Mutating a minibinder against a winged helix-turn-helix regulator

The starting design is a three-helix minibinder of 76 residues, set against a mostly helical surface of a winged helix-turn-helix transcriptional regulator from Pseudomonadota. All structures and binding outcomes here are computed predictions, not measurements.

Target sequence: MAPPKPFYDAGDYPVGESIGFLVRQLKMSLTRCVDSAMACHGLTDAQWGPLLLIARGRACTAAALAQALELDAGAMTRTLDRLQAKGLIRRTRSRDDRRVWTLELTPAGERAAAQVPAGLAHANNVHLAGFERREFEQLRAYLVRMIDNGRRERAAAETAAGTGTAAGPSRGRPGPERRS

Starting binder sequence: DDAWDQVLAYLILDHIMDRYERRFDDPDLRGDPEYRRDRRTFFDFYDRMQDDALNGDFDAFDRDFDAFLDWLRSIR

In silico complex, binder last:
Amino acid sequence: MAPPKPFYDAGDYPVGESIGFLVRQLKMSLTRCVDSAMACHGLTDAQWGPLLLIARGRACTAAALAQALELDAGAMTRTLDRLQAKGLIRRTRSRDDRRVWTLELTPAGERAAAQVPAGLAHANNVHLAGFERREFEQLRAYLVRMIDNGRRERAAAETAAGTGTAAGPSRGRPGPERRS
Amino acid sequence: DDAWDQVLAYLILDHIMDRYERRFDDPDLRGDPEYRRDRRTFFDFYDRMQDDALNGDFDAFDRDFDAFLDWLRSIR
Repeated sequence: MAPPKPFYDAGDYPVGESIGFLVRQLKMSLTRCVDSAMACHGLTDAQWGPLLLIARGRACTAAALAQALELDAGAMTRTLDRLQAKGLIRRTRSRDDRRVWTLELTPAGERAAAQVPAGLAHANNVHLAGFERREFEQLRAYLVRMIDNGRRERAAAETAAGTGTAAGPSRGRPGPERRS
Repeated sequence: DDAWDQVLAYLILDHIMDRYERRFDDPDLRGDPEYRRDRRTFFDFYDRMQDDALNGDFDAFDRDFDAFLDWLRSIR
């Protein structure tokens, strides 16, 4: 079987029609739609990540939250101060260690965090307007396959560049089942 | 529930990629063996968490995310 011809040629690369350009434009459109949906709760993109981590209970202190989001302490303090000023979070002393402040959502914060899934669903559904169920499932399957192709390419490039002295995670269970 | 867990998993993955992309995908450092090892470890964690989210295994996602954070502390 002859190898398939590439879809893109360096000598005539159609930037505006490329999959990469289209995906970037789609991400920007989805992001704007989500941001619009979150605006009625006073949340910027930078603010709802911390809010969700507090809602899930994964980061009960400012230090843990800064670590989870890889922010310096000053940036995290400013974000938490803004969330507190909006009435979305409160700080209380830890029962186990009174030197530690824990973070909790207020009732308004819980309502704001609960809107994130709805906003994301709305943004996606708006962009899928006019699609049939079969078209949606095919699109999703194609996107997953493209992600898998990129992952395989990264792994191959690392093997070619490295000596294979892997000291990282040893659970080498490949995850091929992404189609339903 | 599952919808909430899905949202959190993908937001965490999006944040991880945006925050760490330049640190672990810098072509100027690809000749450094320590950098190559750390880069490989980062993408192994990222790919594993992505698979957990795609499979809907959010207990595994949480465990892998905690391990990822522990690893990040160990290389600072």

On binder helix 1, Trp4, Val7, Leu8, Leu11 and Ile12 cover a hydrophobic patch that includes target Trp48, Leu52, Leu53, Pro117 and Leu120. Binder helix 2 presents aspartates to target Arg151 and Arg154, and helix 3 does the same for target Arg56 and Arg58. Mutations are always in the binder, and each variant is built on and compared with the best design so far, called the reference.

The first variant combines Asp5Glu, Arg48Val, Asp51Lys and Asp62Leu. Asp5 forms a salt bridge with target Arg56, Asp51 with target Arg151, and Asp62 with target Arg56 and Arg58, while binder Arg48 has no regular partner. The set is predicted to be damaging, and the binder can no longer be placed reliably. A lysine facing an arginine could be repelled, but no single mutation can be blamed.

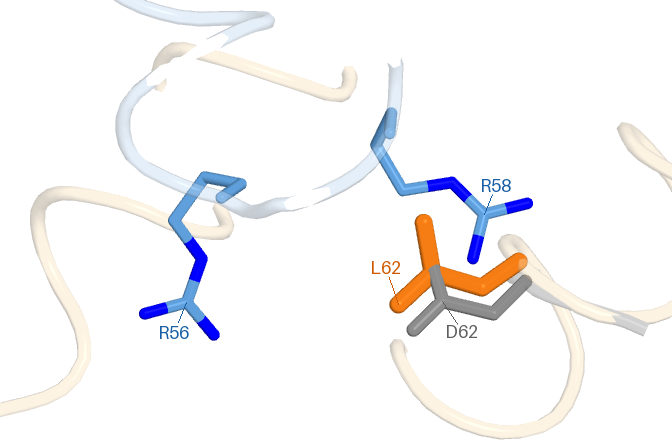
Asp62Leu beside target Arg56 and Arg58, with the old side chain gray, the new one orange and target residues blue. These views use one predicted model apiece and draw its polar contacts as dashes; the text counts only contacts that most of the models share.

Next, Asp5Glu is paired with Asp66Pro, changing aspartates that bridge to target Arg56 and Arg58, respectively. This is a poorer predicted binder, with an uncertain placement. Proline removes a charge and may distort helix 3, though the longer glutamate could also contribute.

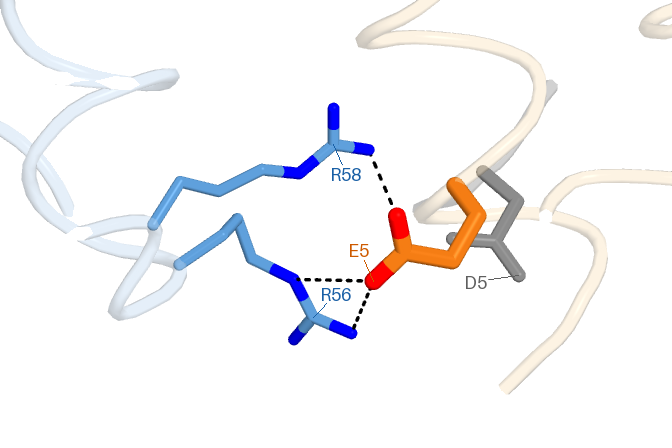
Asp5Glu with target Arg56 and Arg58.

Asp47Tyr and Asp51Gln replace the helix 2 acids that pair with target Arg154 and Arg151. Together they are predicted to be damaging. No dependable binding mode emerges, plausibly because these arginines need negative charge opposite them.

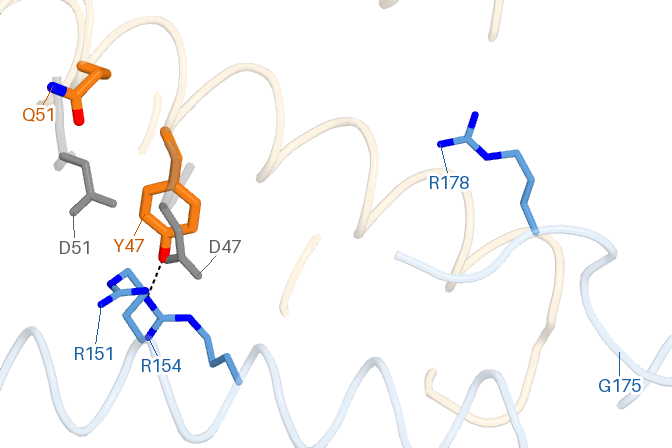
Asp47Tyr and Asp51Gln near target Arg151 and Arg154.

Arg36Asn and Asp44Glu alter the periphery, where Arg36 grazes target Ala161 and Gly162 and Asp44 makes no lasting contact. The pair is predicted to be tolerated. The binder shifts and Glu44 forms a salt bridge with target Arg171, but this brings no net benefit, so neither mutation is kept.

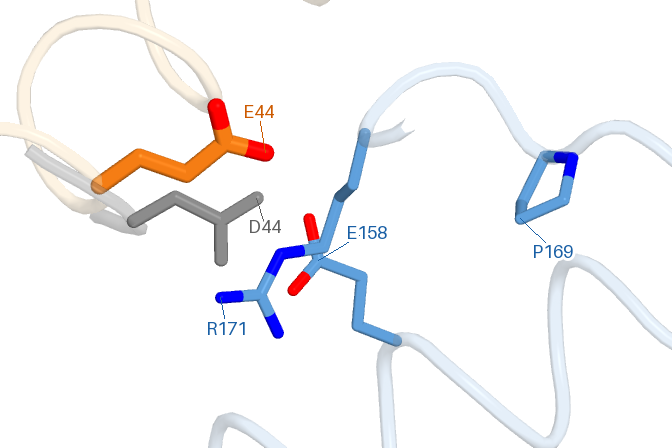
Asp44Glu with target Glu158, Pro169 and Arg171.

Leu11Ile changes a residue resting on target Trp48 and Leu52, and comes with Asp44Gly at that same unengaged position. Predicted binding is about the same, and the reference stands. Ile11 keeps those partners and adds target Gly49, while Gly44 stays unengaged. A hydrophobic side chain of equal size probably does much the same job.

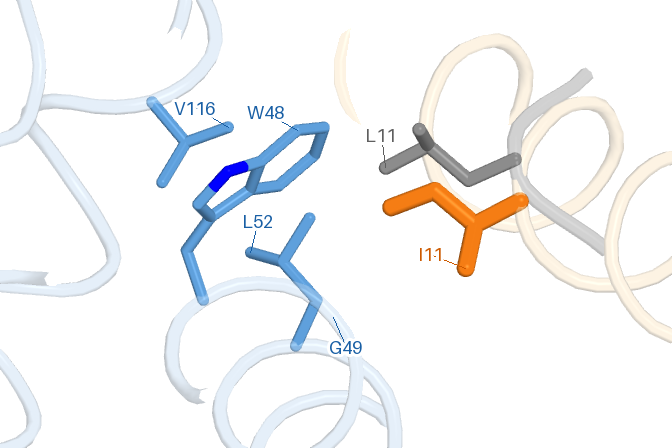
Leu11Ile among target Trp48, Gly49 and Leu52.

Arg19Ile replaces an arginine that lies against target Glu70 and hydrogen bonds to its backbone. It is predicted to be tolerated, but is not adopted. Ile19 still touches that glutamate without the hydrogen bond, and as the binder shifts, its Tyr20 loses the same partner. These polar contacts appear dispensable here.

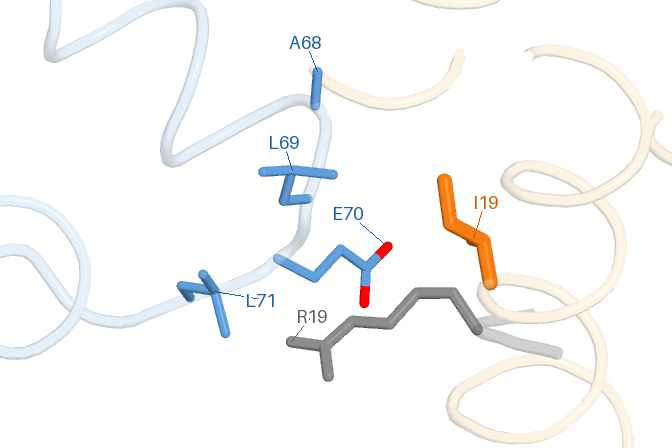
Arg19Ile beside target Leu69, Glu70 and Leu71.

Arg19Glu puts an acid in place of that same partner of target Glu70. The result is a poorer predicted binder whose position is unresolved. Since isoleucine is accepted, repulsion between the glutamates is a likelier cause than loss of the arginine.

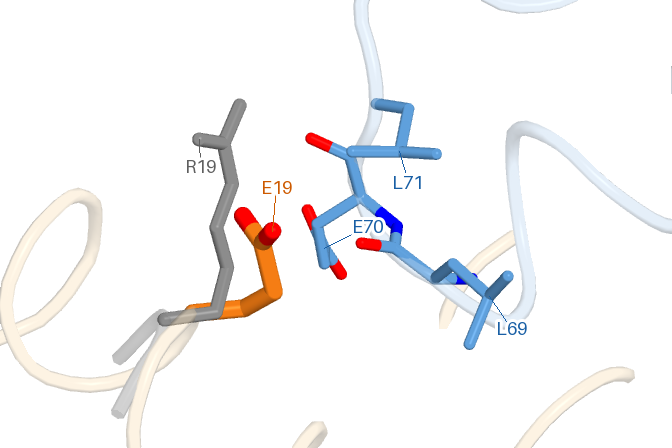
Arg19Glu beside target Leu69, Glu70 and Leu71.

Arg37Lys and Phe43Tyr come together. Arg37 has no consistent contact, whereas Phe43 leans on target Arg154. The variant is predicted to be tolerated and leaves the reference unchanged. Tyr43 keeps that packing, suggesting either ring serves, although hydrogen bonds from helix 1 to target Leu69 and Glu70 disappear.

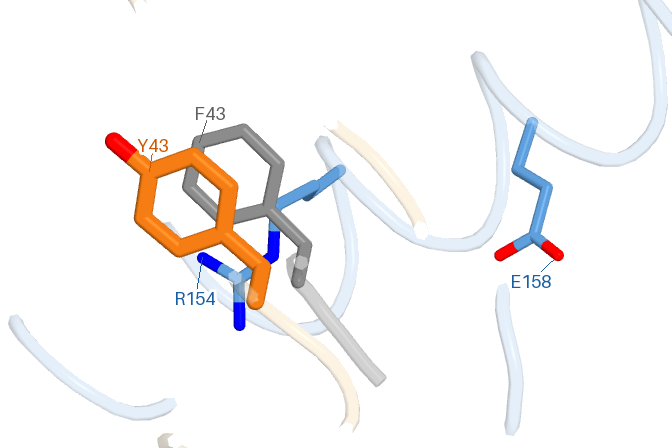
Phe43Tyr with target Arg154 and Glu158.

His15Tyr, Asp47Gln, Asp62Tyr and Arg73Pro span all three helices. His15 and Arg73 hydrogen bond to target Leu69 and Gln67, respectively, while Asp47 pairs with target Arg154 and Asp62 with target Arg56 and Arg58. The combination is predicted to be damaging and yields no trustworthy complex. The lost charge at position 47 and a proline within a helix are both plausible causes.

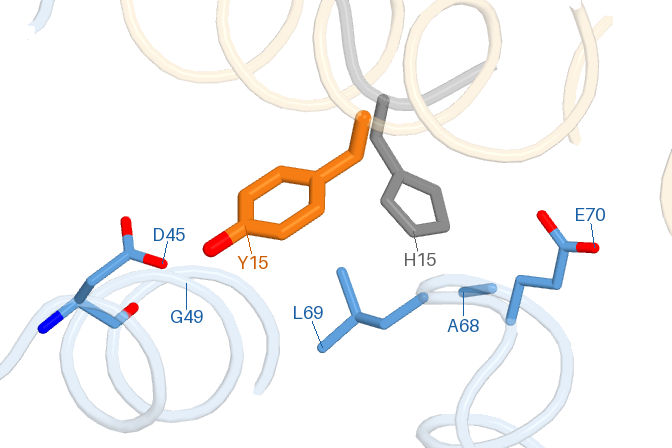
His15Tyr near target Ala68, Leu69 and Glu70.

Asp62Phe, on its own, replaces the acid bridging target Arg56 and Arg58. It is predicted to be advantageous and becomes the reference. Phe62 gives up the salt bridges but lies against target Arg58, and the binder resettles with its Trp4 reaching target Ala114. An aromatic face can suit an arginine, which may explain the gain. Leucine and tyrosine appeared here only alongside other mutations, so their own effects are unknown.

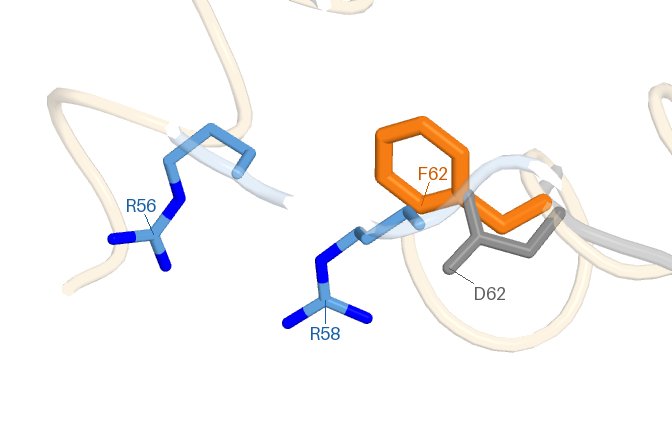
Asp62Phe with target Arg56 and Arg58.

Arg40Ala shortens a helix 2 residue with no stable partner. It is predicted to be tolerated and is not carried forward. Ala40 only brushes target Glu158, consistent with a position that contributes little.

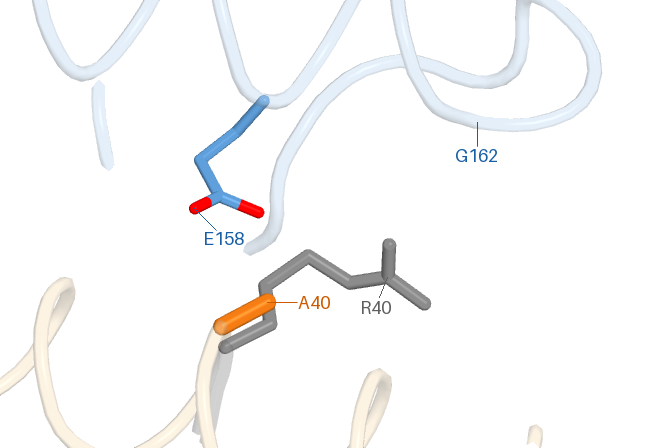
Arg40Ala near target Glu158 and Gly162.

The next variant carries Trp4Leu and Leu54Ile. In the reference, Trp4 contacts target Leu52, Arg56, Ala113, Ala114 and Pro117, and Leu54 meets target Val144. This is a better predicted binder, and both mutations are kept. Leu4 retains target Arg56 and Pro117, and binder Ala3 now reaches that proline too. Ile54 keeps target Val144 and adds a backbone hydrogen bond to target Arg140. A smaller residue at position 4 may let the binder seat differently, but either mutation could be responsible.

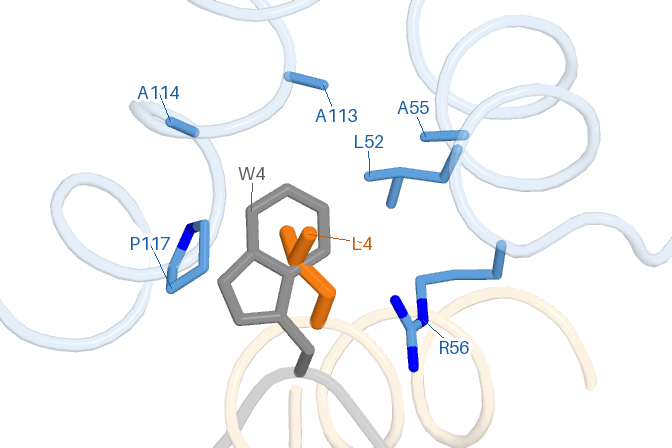
Trp4Leu among target Leu52, Arg56, Ala113 and Pro117.

Asp47Phe replaces the aspartate that rests on target Arg151 and pairs with target Arg154. It is predicted to be severely damaging. Phe47 touches both arginines, but the salt bridge is gone, and the shifted binder loses the hydrogen bond from its Tyr20 to the backbone of target Gln67. Charge seems to matter here, in keeping with the earlier variants containing Tyr47 or Gln47.

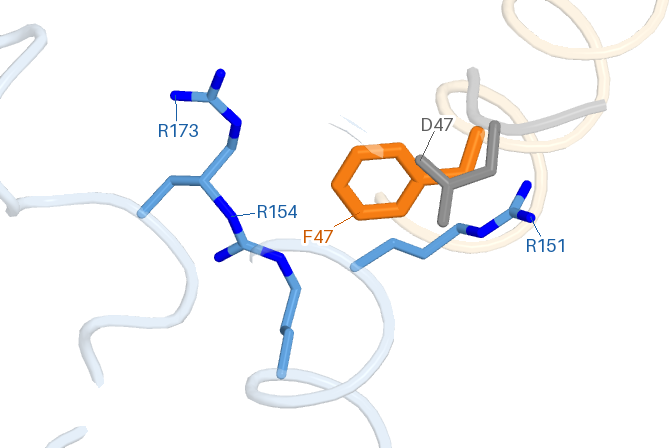
Asp47Phe with target Arg151 and Arg154.

Leu11Phe enlarges a residue now sitting against target Trp48 and Gly49. The mutation is predicted to be advantageous and joins the reference. Phe11 holds those contacts and extends to target Leu69, while binder Arg19 regains its hydrogen bond to the backbone of target Glu70. The ring probably fills space beside the glycine that leucine and isoleucine leave open.

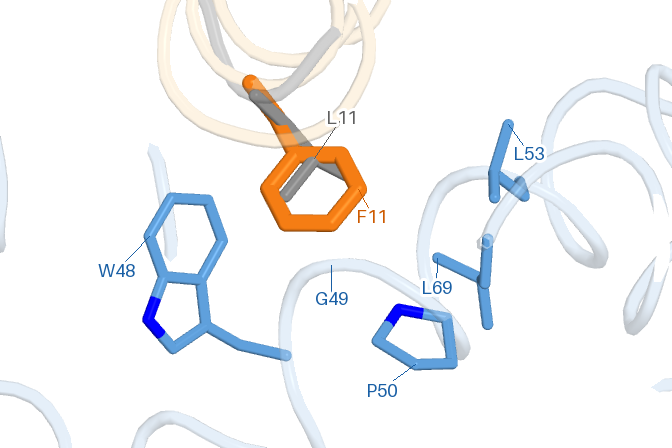
Leu11Phe among target Trp48, Gly49 and Leu69.

Phe11Met, Arg19Met, Phe43Met and Asp51Tyr change that ring on target Trp48, Gly49 and Leu69, plus the partners of target Glu70, Arg154 and Arg151, respectively. The variant is a far poorer predicted binder. Met11 misses target Leu69, Met19 keeps only packing, Met43 still meets target Arg154, and Tyr51 hardly reaches target Arg151. Binder Tyr10 also leaves target Trp48 and Leu120. Lost salt bridges and thinner packing probably add up.

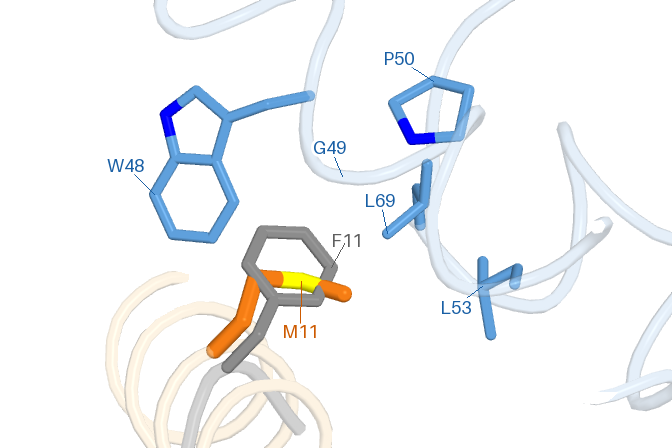
Phe11Met among target Trp48, Gly49 and Leu69.

Val7Ala, Tyr46His, Asp70Ala and Leu72Ala are made together. Val7 sits on target Leu52, Pro117 and Leu120, binder Tyr46 and Asp70 have no persistent contacts, and Leu72 skims target Gln67. The set is predicted to be advantageous, and all four are kept. Ala7 only lightly touches its patch, Ala72 still skims the glutamine, and His46 and Ala70 remain unengaged. Binder Tyr20 gains a hydrogen bond to target Gln67, and binder Leu69 meets target Ala68. Smaller side chains may permit this repositioning, but their own contacts do not explain the gain.

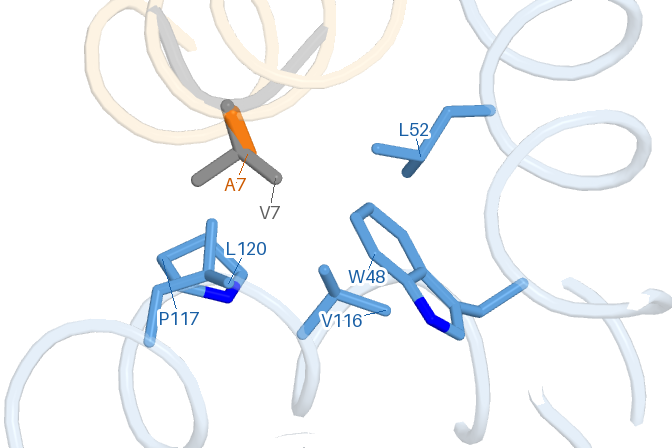
Val7Ala among target Trp48, Leu52, Pro117 and Leu120.

That variant is the best overall and a far better predicted binder than the start, with a confidently modelled interface. It carries Trp4Leu, Val7Ala, Leu11Phe, Tyr46His, Leu54Ile, Asp62Phe, Asp70Ala and Leu72Ala.

Final binder sequence: DDALDQALAYFILDHIMDRYERRFDDPDLRGDPEYRRDRRTFFDFHDRMQDDAINGDFDAFFRDFDAFLAWARSIR

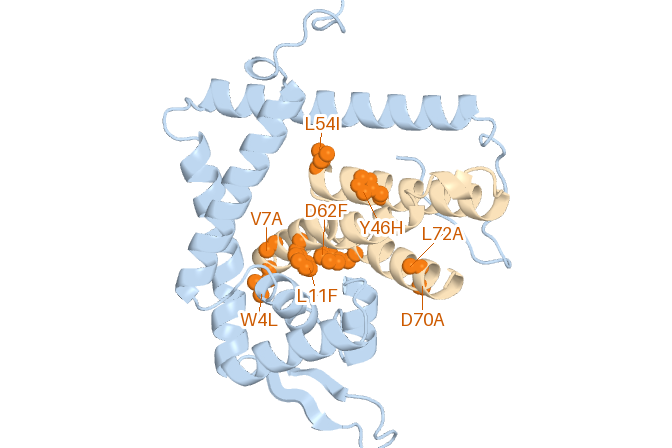
The final complex, with the target pale blue, the binder pale orange and side chains that differ from the start as orange spheres.

For this target, the predictions favor a hydrophobic face on helix 1, with binder Leu8, Tyr10, Phe11 and Ile16 covering the surface around target Trp48, Leu52, Leu53 and Leu69. Position 11 does best with an aromatic ring, while smaller residues at 4 and 7 and isoleucine at 54 are supported only as parts of combinations.

The target's arginines call for different partners. The predictions favor phenylalanine at binder position 62 against target Arg58, but aspartate at 47, and probably at 51, opposite target Arg154 and Arg151. Binder Asp5 and Asp66 retain salt bridges to target Arg56 and Arg58, and binder Arg19, Tyr20 and Arg73 supply hydrogen bonds around target Gln67 and Glu70. The predictions argue against an acid at position 19, against removing the charge at 47 and, less certainly, against proline in helix 3.